The target is the membrane protease YdiL (CAAX protease family) from Pigmentiphaga litoralis.

Target sequence: MALLNEGGGPGRPPPISLQAAILMIVAAPVLEELAFRGAVTDLVHALLKRLAMADTSTLTRTNVITSLAFAACHLPYQPIGMAAAVLLPSLLLGKVREVTGSVVPCMVIHAWFNACYLMVMGV

Starting binder: MNLMMALIILKFIKEFVDNNDDDDEESKRTKKRIKAALELADKLEEASDKGDVEAIIKAVVDVVVDVADSEADARKKKRRRRN

The predicted pose of the binder on its target:
């Protein structure tokens, strides 16, 4: 999202196109979940198993580490409060991945979160 | 997170996975997901440059279906090993 509105301008947000909405609501969650719940989660889990540190608690070390990485990737583009706010949805998505064994429901739930965010914040 | 950040993360993960040459079933699925994600990102960039929303939707749906099929196959293999 472009942040080059010269601050304090007329206050009219740019209209979101259909293409941008689909990319944000559908495409980005699919990519992000493939990256994090599809790859990072499994790599972190495999590493923790090799170190004899994997656990099966309600909030696993695998989920926490993956979610912290996800939140950290948001810091360059968002205020720290918003980056911290994505931590909770990320922990939920990690739990969904662990319970179902599938990234597909993670993609669907993530897309729903983004649609809700877009409805609240600017559309 | 934007598409550029997802691409950067995927490239780092792909390089890490390629340097860690494990052949177990979990490593193979991780490589397949990374490849699927990179292919999707390429298709999304091309379709977005053309403003082709139909191609964007098709690329996403194709990847989701491919991932769902791969996961269903993995469940069948796991059940056979338990039997």
């Amino acid at each position: 999202m472009a942040l080059l509105n010269e601050g304090g301008g007329p206050g009219r947000p740019p209209p979101i196109s259909l293409q941008a909405a689909i990319l944000m609501i559908v495409a980005a969650p699919v990519l992000e979940e493939l990256a994090f719940r599809g790859a990072v989660t499994d790599l972190v889990h495999a590493l923790l198993k090799r170190l004899a540190m994997a656990d099966t608690s309600t909030l696993t070390r695998t989920n926490v580490i993956t979610s912290l990485a996800f939140a950290a990737c948001h810091l360059p583009y968002q205020p720290i409060g918003m980056a911290a706010a994505v931590l909770l949805p990320s922990l939920l998505l990690g739990k969904v991945r662990e319970v179902t064994g599938s990234v597909v429901p993670c993609m669907v739930i993530h897309a729903w979160f983004n649609a809700c965010y877009l409805m609240v914040m600017g559309v | 997170m934007n598409l550029m950040m997802a691409l950067i993360i995927l490239k780092f993960i792909k390089e890490f996975v390629d340097n860690n040459d494990d052949d177990d079933e979990e490593s193979k699925r991780t490589k397949k997901r990374i490849k699927a994600a990179l292919e999707l990102a390429d298709k999304l960039e091309e379709a977005s440059d053309k403003g082709d929303v139909e191609a964007i939707i098709k690329a996403v749906v194709d990847v989701v279906v491919d991932v769902a099929d791969s996961e269903a196959d993995a469940r069948k293999k796991k059940r056979r090993r338990r039997n």

All structures and outcomes here are computed rather than measured, so every statement about binding is a prediction drawn from a modelled interface.

## Candidate 1

The starting binder, the first parent, receives p.Met1Lys, p.Asn2Gly and p.Ala37Ile. Met1 rests against target Glu32, Asn2 grazes target Glu32 and Tyr77, and Ala37 meets target Leu34.

The candidate scores far below the parent. Lys1 and Gly2 make only faint contact. Ile37 reaches target Leu31, Leu34 and Ala35, but binder Val17 and Thr30 lose their partners, so its bulk may be wedging the helices apart.

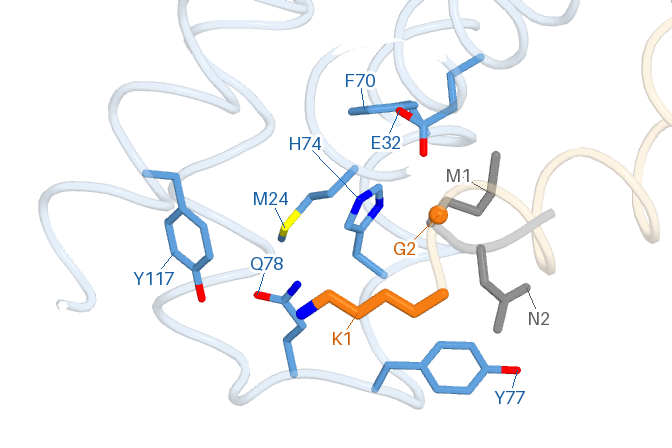
p.Met1Lys and p.Asn2Gly near target Glu32, Tyr77 and Gln78, with old side chains gray, new ones orange and target residues blue. Only one of the repeated predictions is pictured each time, with dashes for its possible hydrogen bonds; the text follows the consensus of the predictions, so the two can differ.

## Candidate 2

The substitutions are p.Ala37Leu, p.Ala68Asn and p.Glu71Phe. Ala37 touches target Leu34, Ala68 skims target Val104, and Glu71 hydrogen-bonds to target Ser102 and the Val103 backbone.

The set is computed to be highly unfavorable. The model finds no reliable placement for the binder, so new contacts cannot be read. Phenylalanine cannot form glutamate's hydrogen bonds, and leucine may crowd position 37.

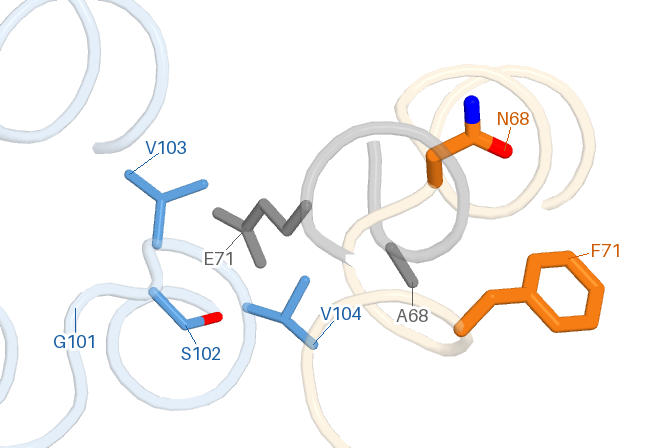
p.Glu71Phe and p.Ala68Asn laid onto the parent's pose, beside target Ser102, Val103 and Val104.

## Candidate 3

This candidate carries p.Arg33Tyr, p.Ile34Val and p.Glu71Asp. Arg33 touches target Leu34 and Gly38 and forms a salt bridge with Asp42, but lies near the like-charged Arg97. Ile34 contacts target Ala39, and Glu71 bonds to target Ser102 and Val103.

It scores about level with the parent, which stays. Tyr33 covers target Gly38, Ala39 and Val103, Val34 only brushes Ala39, and Asp71 retains the Ser102 bond. Small gains and losses may cancel.

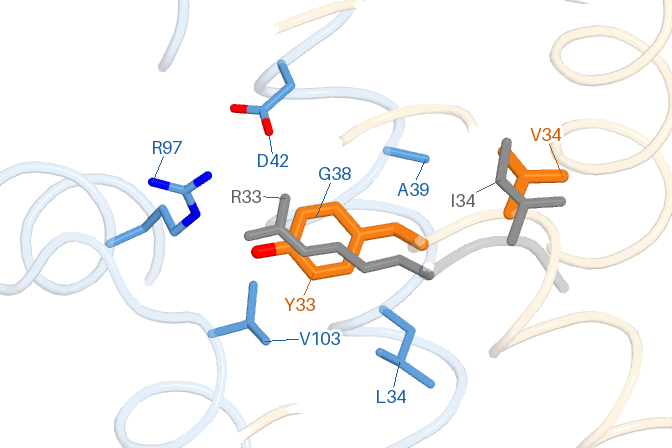
p.Arg33Tyr and p.Ile34Val near target Gly38, Ala39, Asp42 and Val103.

## Candidate 4

Here p.Arg33Tyr is combined with p.Thr30Ile and p.Val60Ser. Arg33 pairs with target Asp42, Thr30 touches target Ala39, and Val60 sits against target Val26, Ala27 and Val30.

The modelled interaction gets stronger, and all three substitutions enter the new parent. Ile30 spans target Ala39, Asp42 and Leu43, Tyr33 lies over target Gly38, Ala39 and Val103, and binder Arg29 takes over the Asp42 salt bridge. Ser60 makes only light contact. Broader nonpolar coverage around target Ala39 probably helps, though no single substitution can be credited.

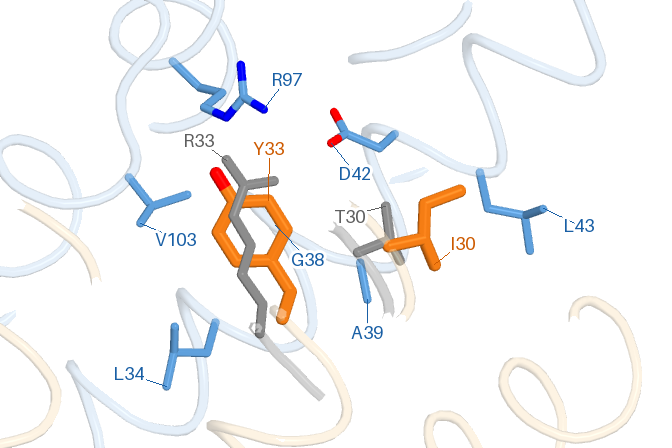
p.Arg33Tyr and p.Thr30Ile near target Gly38, Ala39, Asp42 and Leu43.

## Candidate 5

The new parent receives p.Asn2Ser, p.Leu10Phe and p.Val67Thr. Asn2 now touches target Tyr77 and hydrogen-bonds to the Cys73 backbone. Leu10 meets target Ala35, and Val67 meets target Leu34.

These changes are expected to reduce affinity. Ser2 loses the hydrogen bond, Phe10 extends to target Leu31, and Thr67 shifts to target Val104. The ring may fit poorly, or threonine's hydroxyl may be ill suited to nonpolar surroundings.

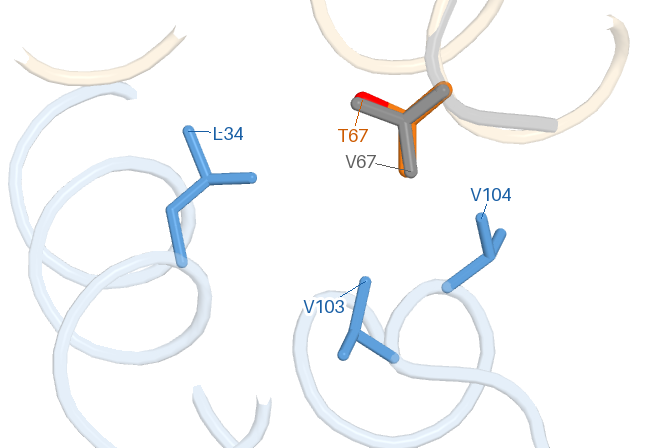
p.Val67Thr beside target Leu34, Val103 and Val104.

## Candidate 6

Next come p.Asn2Ile, p.Leu40Asp and p.Ile56Val. Asn2 engages target Cys73 and Tyr77, Leu40 lies against target Val30 and Leu31, and Ile56 against target Gln19 and Leu23.

The modelled interaction gets much weaker. Ile2 finds target Cys73 and His74, but Asp40 and Val56 hardly reach the target. A likely cost is the carboxylate at position 40, which faces a hydrophobic surface with no countercharge.

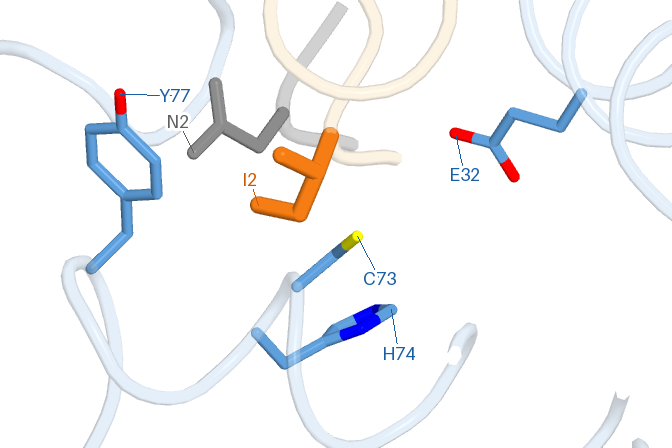
p.Asn2Ile near target Cys73, His74 and Tyr77.

## Candidate 7

The substitutions are p.Ile13Leu, p.Tyr33Thr and p.Val53Ala. Ile13 contacts target Val40 and Leu43; Tyr33, target Gly38, Ala39 and Val103; and Val53, target Leu18, Gln19 and Ile22.

Predicted affinity is essentially unchanged, and the parent stays. Leu13 keeps the same partners, and Thr33 touches target Leu34, Gly38 and Ala39. Ala53 recedes, while binder Ile56 picks up target Ile22. Position 33 apparently does not require a ring.

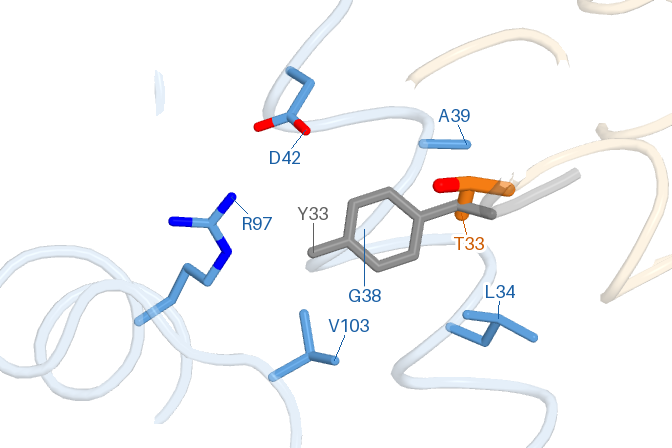
p.Tyr33Thr near target Leu34, Gly38, Ala39 and Val103.

## Candidate 8

This candidate combines p.Ala37Gly, p.Ile57Leu and p.Glu71Asp. Ala37 touches target Leu34, Ile57 touches target Ile22, and Glu71 bonds to target Ser102 and Val103.

The result is computed to be neutral, so nothing is carried forward. Gly37 makes slight contact, Leu57 moves to target Val26, and Asp71 again holds Ser102. A smaller residue at 37 and a shorter acid at 71 both seem tolerated.

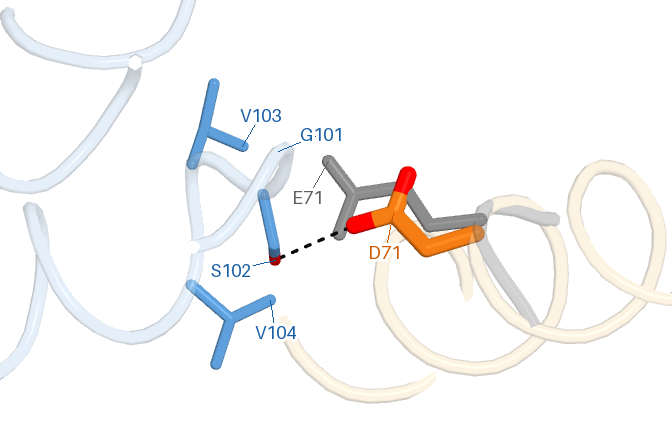
p.Glu71Asp beside target Ser102 and Val103.

## Candidate 9

The parent receives p.Leu3Ile, p.Ala37Met and p.Glu71Arg. Leu3 contacts target Leu31, Ala37 contacts target Leu34, and Glu71 is hydrogen-bonded at target Ser102 and Val103.

This candidate scores below the parent. Ile3 has no consistent partner, and Arg71 merely skims target Gly101 and Ser102. Met37 adds target Leu31 as binder Ala41 loses it. Arginine is a hydrogen-bond donor, which probably makes it a poor stand-in for an acceptor here.

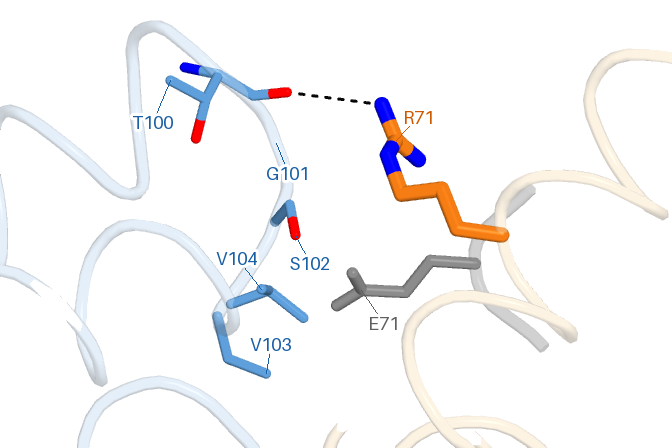
p.Glu71Arg near target Gly101, Ser102 and Val103.

## Candidate 10

The substitutions are p.Ala6Leu, p.Asn20Ala and p.Ser48Val. Ala6 grazes target Phe36, Asn20 has no regular target contact, and the Ser48 backbone hydrogen-bonds to target Gln19.

Together they are expected to enhance affinity, and this candidate becomes the parent. Leu6 reaches target Leu31, Glu32 and Ala35, Val48 meets target Leu23, and binder Met1 gains target Phe36 and Phe70. Ala20 remains off the interface. The two larger nonpolar side chains plausibly fill spare room, though their contributions cannot be separated.

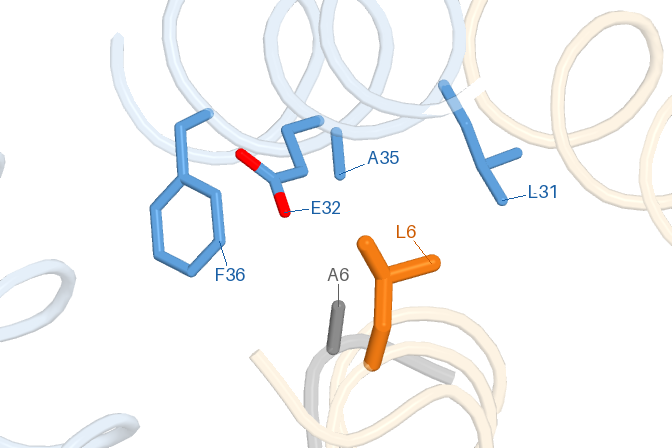
p.Ala6Leu among target Leu31, Glu32, Ala35 and Phe36.

## Candidate 11

The new parent receives p.Met1Ala, p.Ile9Ala and p.Arg75Gln. Met1 nestles among target Glu32, Phe36, Phe70, Cys73 and His74. Ile9 lightly touches target Phe36, Val40 and Cys73, and Arg75 skims the target loop around Gly101.

The modelled interaction weakens sharply. None of the new residues keeps a consistent contact. Met1 had the most to lose, so vacating its largely aromatic pocket is the likeliest cause.

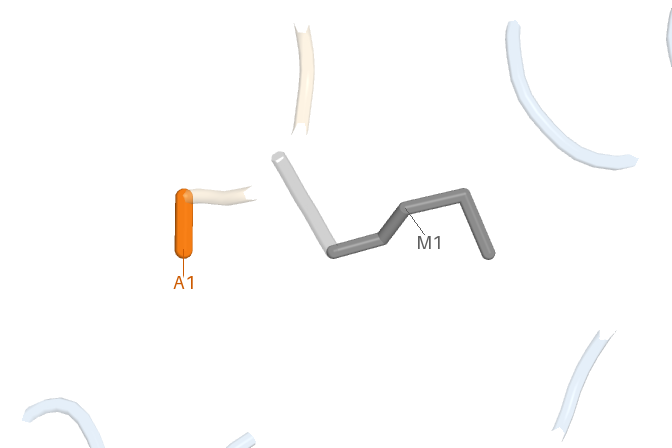
p.Met1Ala, with the old binder laid onto the new pose and no target residue close enough to draw.

## Candidate 12

This candidate carries p.Val48Leu, p.Val63Arg and p.Glu71Gln. Val48 meets target Leu23, Val63 brushes target Val30 and Leu34, and Glu71 bonds to target Ser102 and Val103.

It scores well below the parent. Leu48 adds target Gln19, and Gln71 keeps the Ser102 bond but not the one to Val103. Arg63 brings a charge beside nonpolar target Val30, which may be costly. Binder Ile34, Ala41 and Val53 also lose contacts, suggesting a disturbed fit.

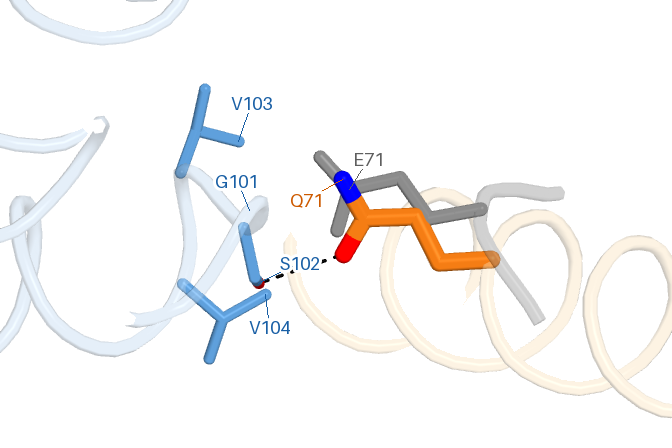
p.Glu71Gln beside target Ser102 and Val103.

## Candidate 13

Next are p.Met1Asp, p.Asp22Phe and p.Ala37Met. Met1 occupies the pocket by target Phe36 and Phe70, Asp22 forms a salt bridge with target Arg50, and Ala37 touches target Leu34.

The combination is computed to be strongly unfavorable. Phe22 spreads over target Leu43, Ala46, Leu47 and Arg50, but Asp1 only grazes target Tyr77. Met37 again takes target Leu31 while binder Ala41 loses it. The new aromatic contacts apparently cannot offset an emptied pocket and possible crowding.

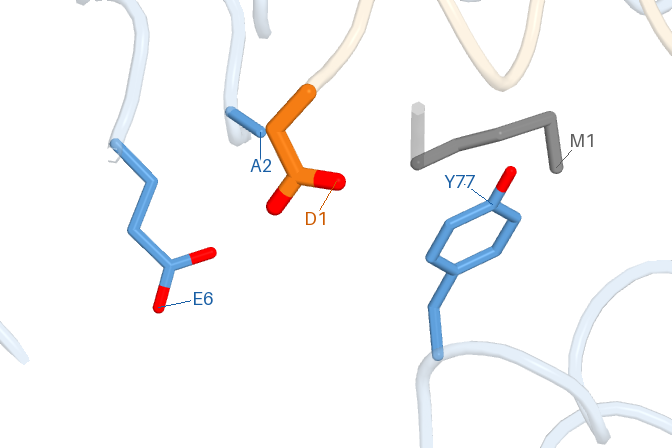
p.Met1Asp near target Ala2, Glu6 and Tyr77, with the old binder laid onto the new pose.

## Candidate 14

The substitutions are p.Asn2Ser, p.Glu26Thr and p.Ala36Leu. In this parent Asn2 touches target Tyr77, Glu26 touches target Ala46, and Ala36 touches target Leu34.

The modelled interaction holds steady, and the parent is retained. Ser2 leaves the interface, while Thr26 and Leu36 make only glancing contact. These positions seem peripheral, which also makes Ser2 a less likely explanation for candidate 5.

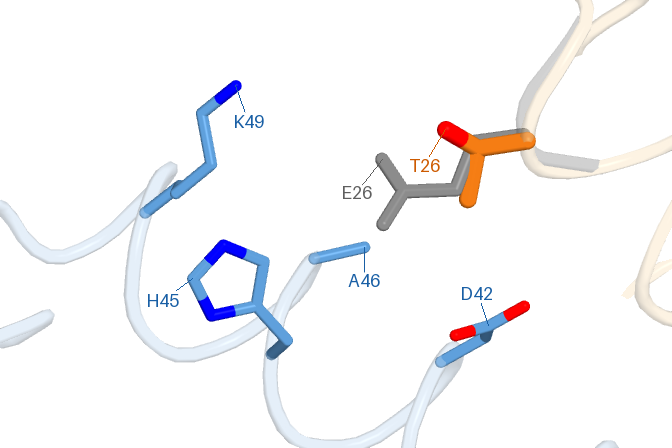
p.Glu26Thr near target Asp42, Ala46 and Lys49.

## Candidate 15

The parent receives p.Met1His, p.Ile56Leu and p.Ser60Ala. Met1 sits in its aromatic pocket, Ile56 contacts target Gln19 and Leu23, and Ser60 skims target Val26, Ala27 and Val30.

A large reduction in affinity is expected. His1 lies against target Tyr77, outside the pocket, Leu56 trades target Gln19 for Ile22, and Ala60 stays in light contact. Histidine's rigid, polar ring probably cannot mimic a flexible, hydrophobic methionine.

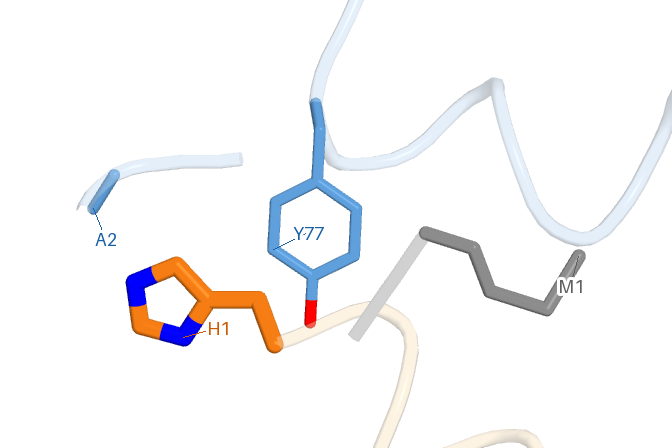
p.Met1His near target Ala2 and Tyr77, with the old binder laid onto the new pose.

## Candidate 16

This candidate combines p.Leu10Gln, p.Leu40Tyr and p.Leu44Asp. Leu10 meets target Ala35, Leu40 meets target Val30 and Leu31, and Leu44 meets target Ala27.

The modelled interaction gets weaker. Tyr40 covers target Ala27, Val30 and Leu31, but Gln10 disengages and Asp44 scarcely reaches Ala27. Binder Met1 also loses target Glu32, Phe36 and Phe70. Polar replacements appear poorly matched to this hydrophobic stretch.

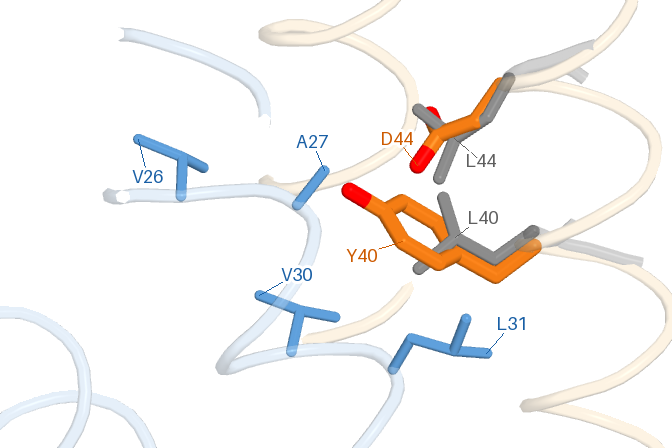
p.Leu40Tyr and p.Leu44Asp facing target Ala27, Val30 and Leu31.

## Candidate 17

The substitutions are p.Leu6Phe, p.Leu10Lys and p.Ile30Glu. Leu6 contacts target Leu31, Glu32 and Ala35; Leu10, target Ala35; and Ile30, target Ala39, Asp42 and Leu43.

The candidate scores far below the parent. Phe6 keeps only Leu31, Lys10 has no lasting contact, and binder Met1 loses target Phe36 and Phe70. Glu30 stays on Ala39 and Leu43 but leaves the like-charged Asp42. Charges at nonpolar sites and a shifted first helix may both contribute.

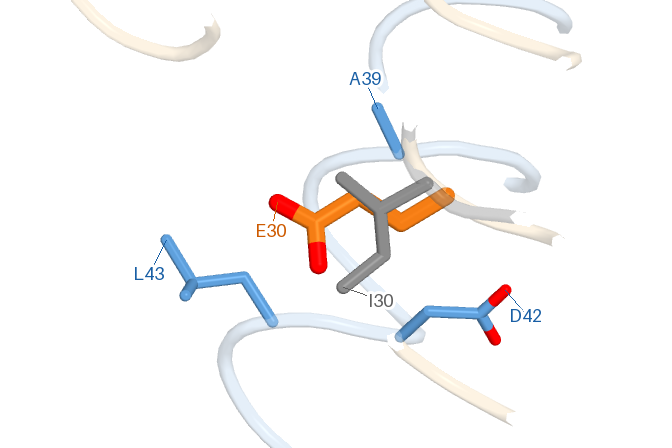
p.Ile30Glu beside target Ala39, Asp42 and Leu43.

## Candidate 18

Here the changes are p.Leu6Tyr, p.Val48Ile and p.Asp52Lys. Leu6 rests against target Leu31, Glu32 and Ala35, Val48 touches target Leu23, and Asp52 brushes target Gln19.

The set is computed to be unfavorable. Ile48 and Lys52 keep their predecessors' partners. Tyr6 hydrogen-bonds to target Glu32 and touches Phe36, while binder Met1 loses both, along with Phe70. The ring seems to displace methionine, at a cost the new bond does not repay.

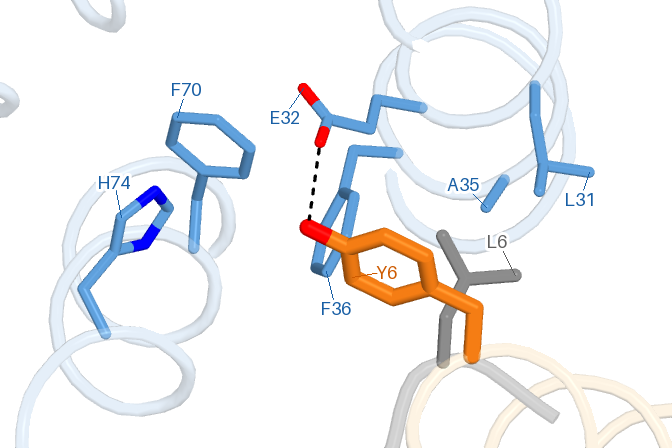
p.Leu6Tyr near target Glu32, Phe36 and Phe70.

## Candidate 19

The parent receives p.Ala37Asn, p.Val48Phe and p.Glu71Pro. Ala37 touches target Leu34, Val48 touches target Leu23, and Glu71 bonds to target Ser102 and Val103.

The modelled interaction becomes far weaker. Asn37 hydrogen-bonds to the target Leu31 backbone and Phe48 adds target Gln19, but binder Ala36, Ala41 and Val67 lose contacts. Pro71 loses glutamate's bonds and may distort its helix, while position 37 again looks crowded.

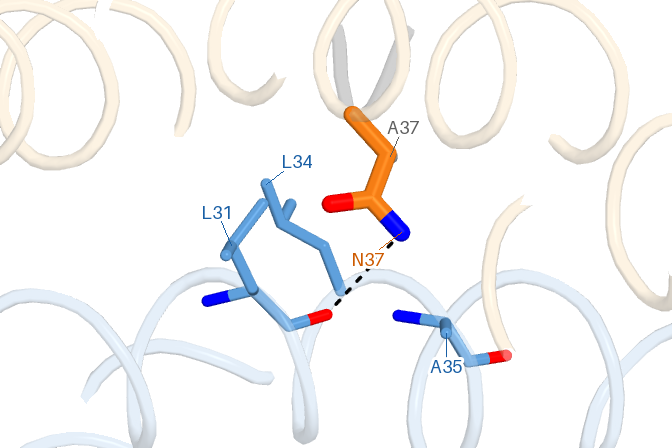
p.Ala37Asn beside target Leu31, Leu34 and Ala35.

## What the predictions favor

The best design is candidate 10, which carries p.Ala6Leu, p.Asn20Ala, p.Thr30Ile, p.Arg33Tyr, p.Ser48Val and p.Val60Ser. It scores far above the starting binder, with a confidently modelled interface.

Final binder: MNLMMLLIILKFIKEFVDNADDDDEESKRIKKYIKAALELADKLEEAVDKGDVEAIIKASVDVVVDVADSEADARKKKRRRRN

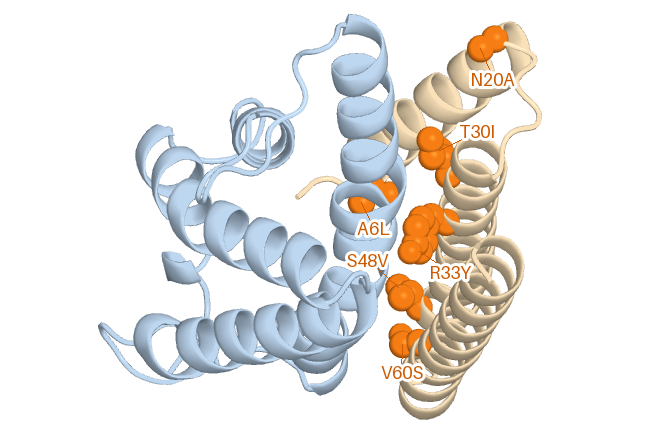
The final complex, with the target pale blue, the binder pale orange and side chains that differ from the start as orange spheres.

Because substitutions come in groups, preferences at single positions are inferences. The predictions favor mainly aliphatic side chains along the target's hydrophobic helices. Binder Met1 fills the pocket by target Phe36 and Phe70, and every candidate replacing it scores far lower. Leucine suits binder positions 6, 10, 40 and 44, which cover target Ala27 to Ala35. Binder Ile30 and isoleucine or leucine at 13 cover target Ala39 to Leu43, while binder Val48 and Ile56 meet target Leu23.

Binder position 37 is best kept as small as alanine or glycine, whereas 33 accepts tyrosine or threonine. Polar contacts belong at the margins: glutamate or aspartate at binder position 71 for target Ser102, with binder Arg29 and Asp22 pairing with target Asp42 and Arg50.

The predictions argue against charged or polar residues on the hydrophobic face, aromatic rings at binder positions 6 and 10, anything larger than alanine at 37, and loss of the acid at 71. Extra contacts from a bulkier residue bring no predicted gain when its neighbors lose their own.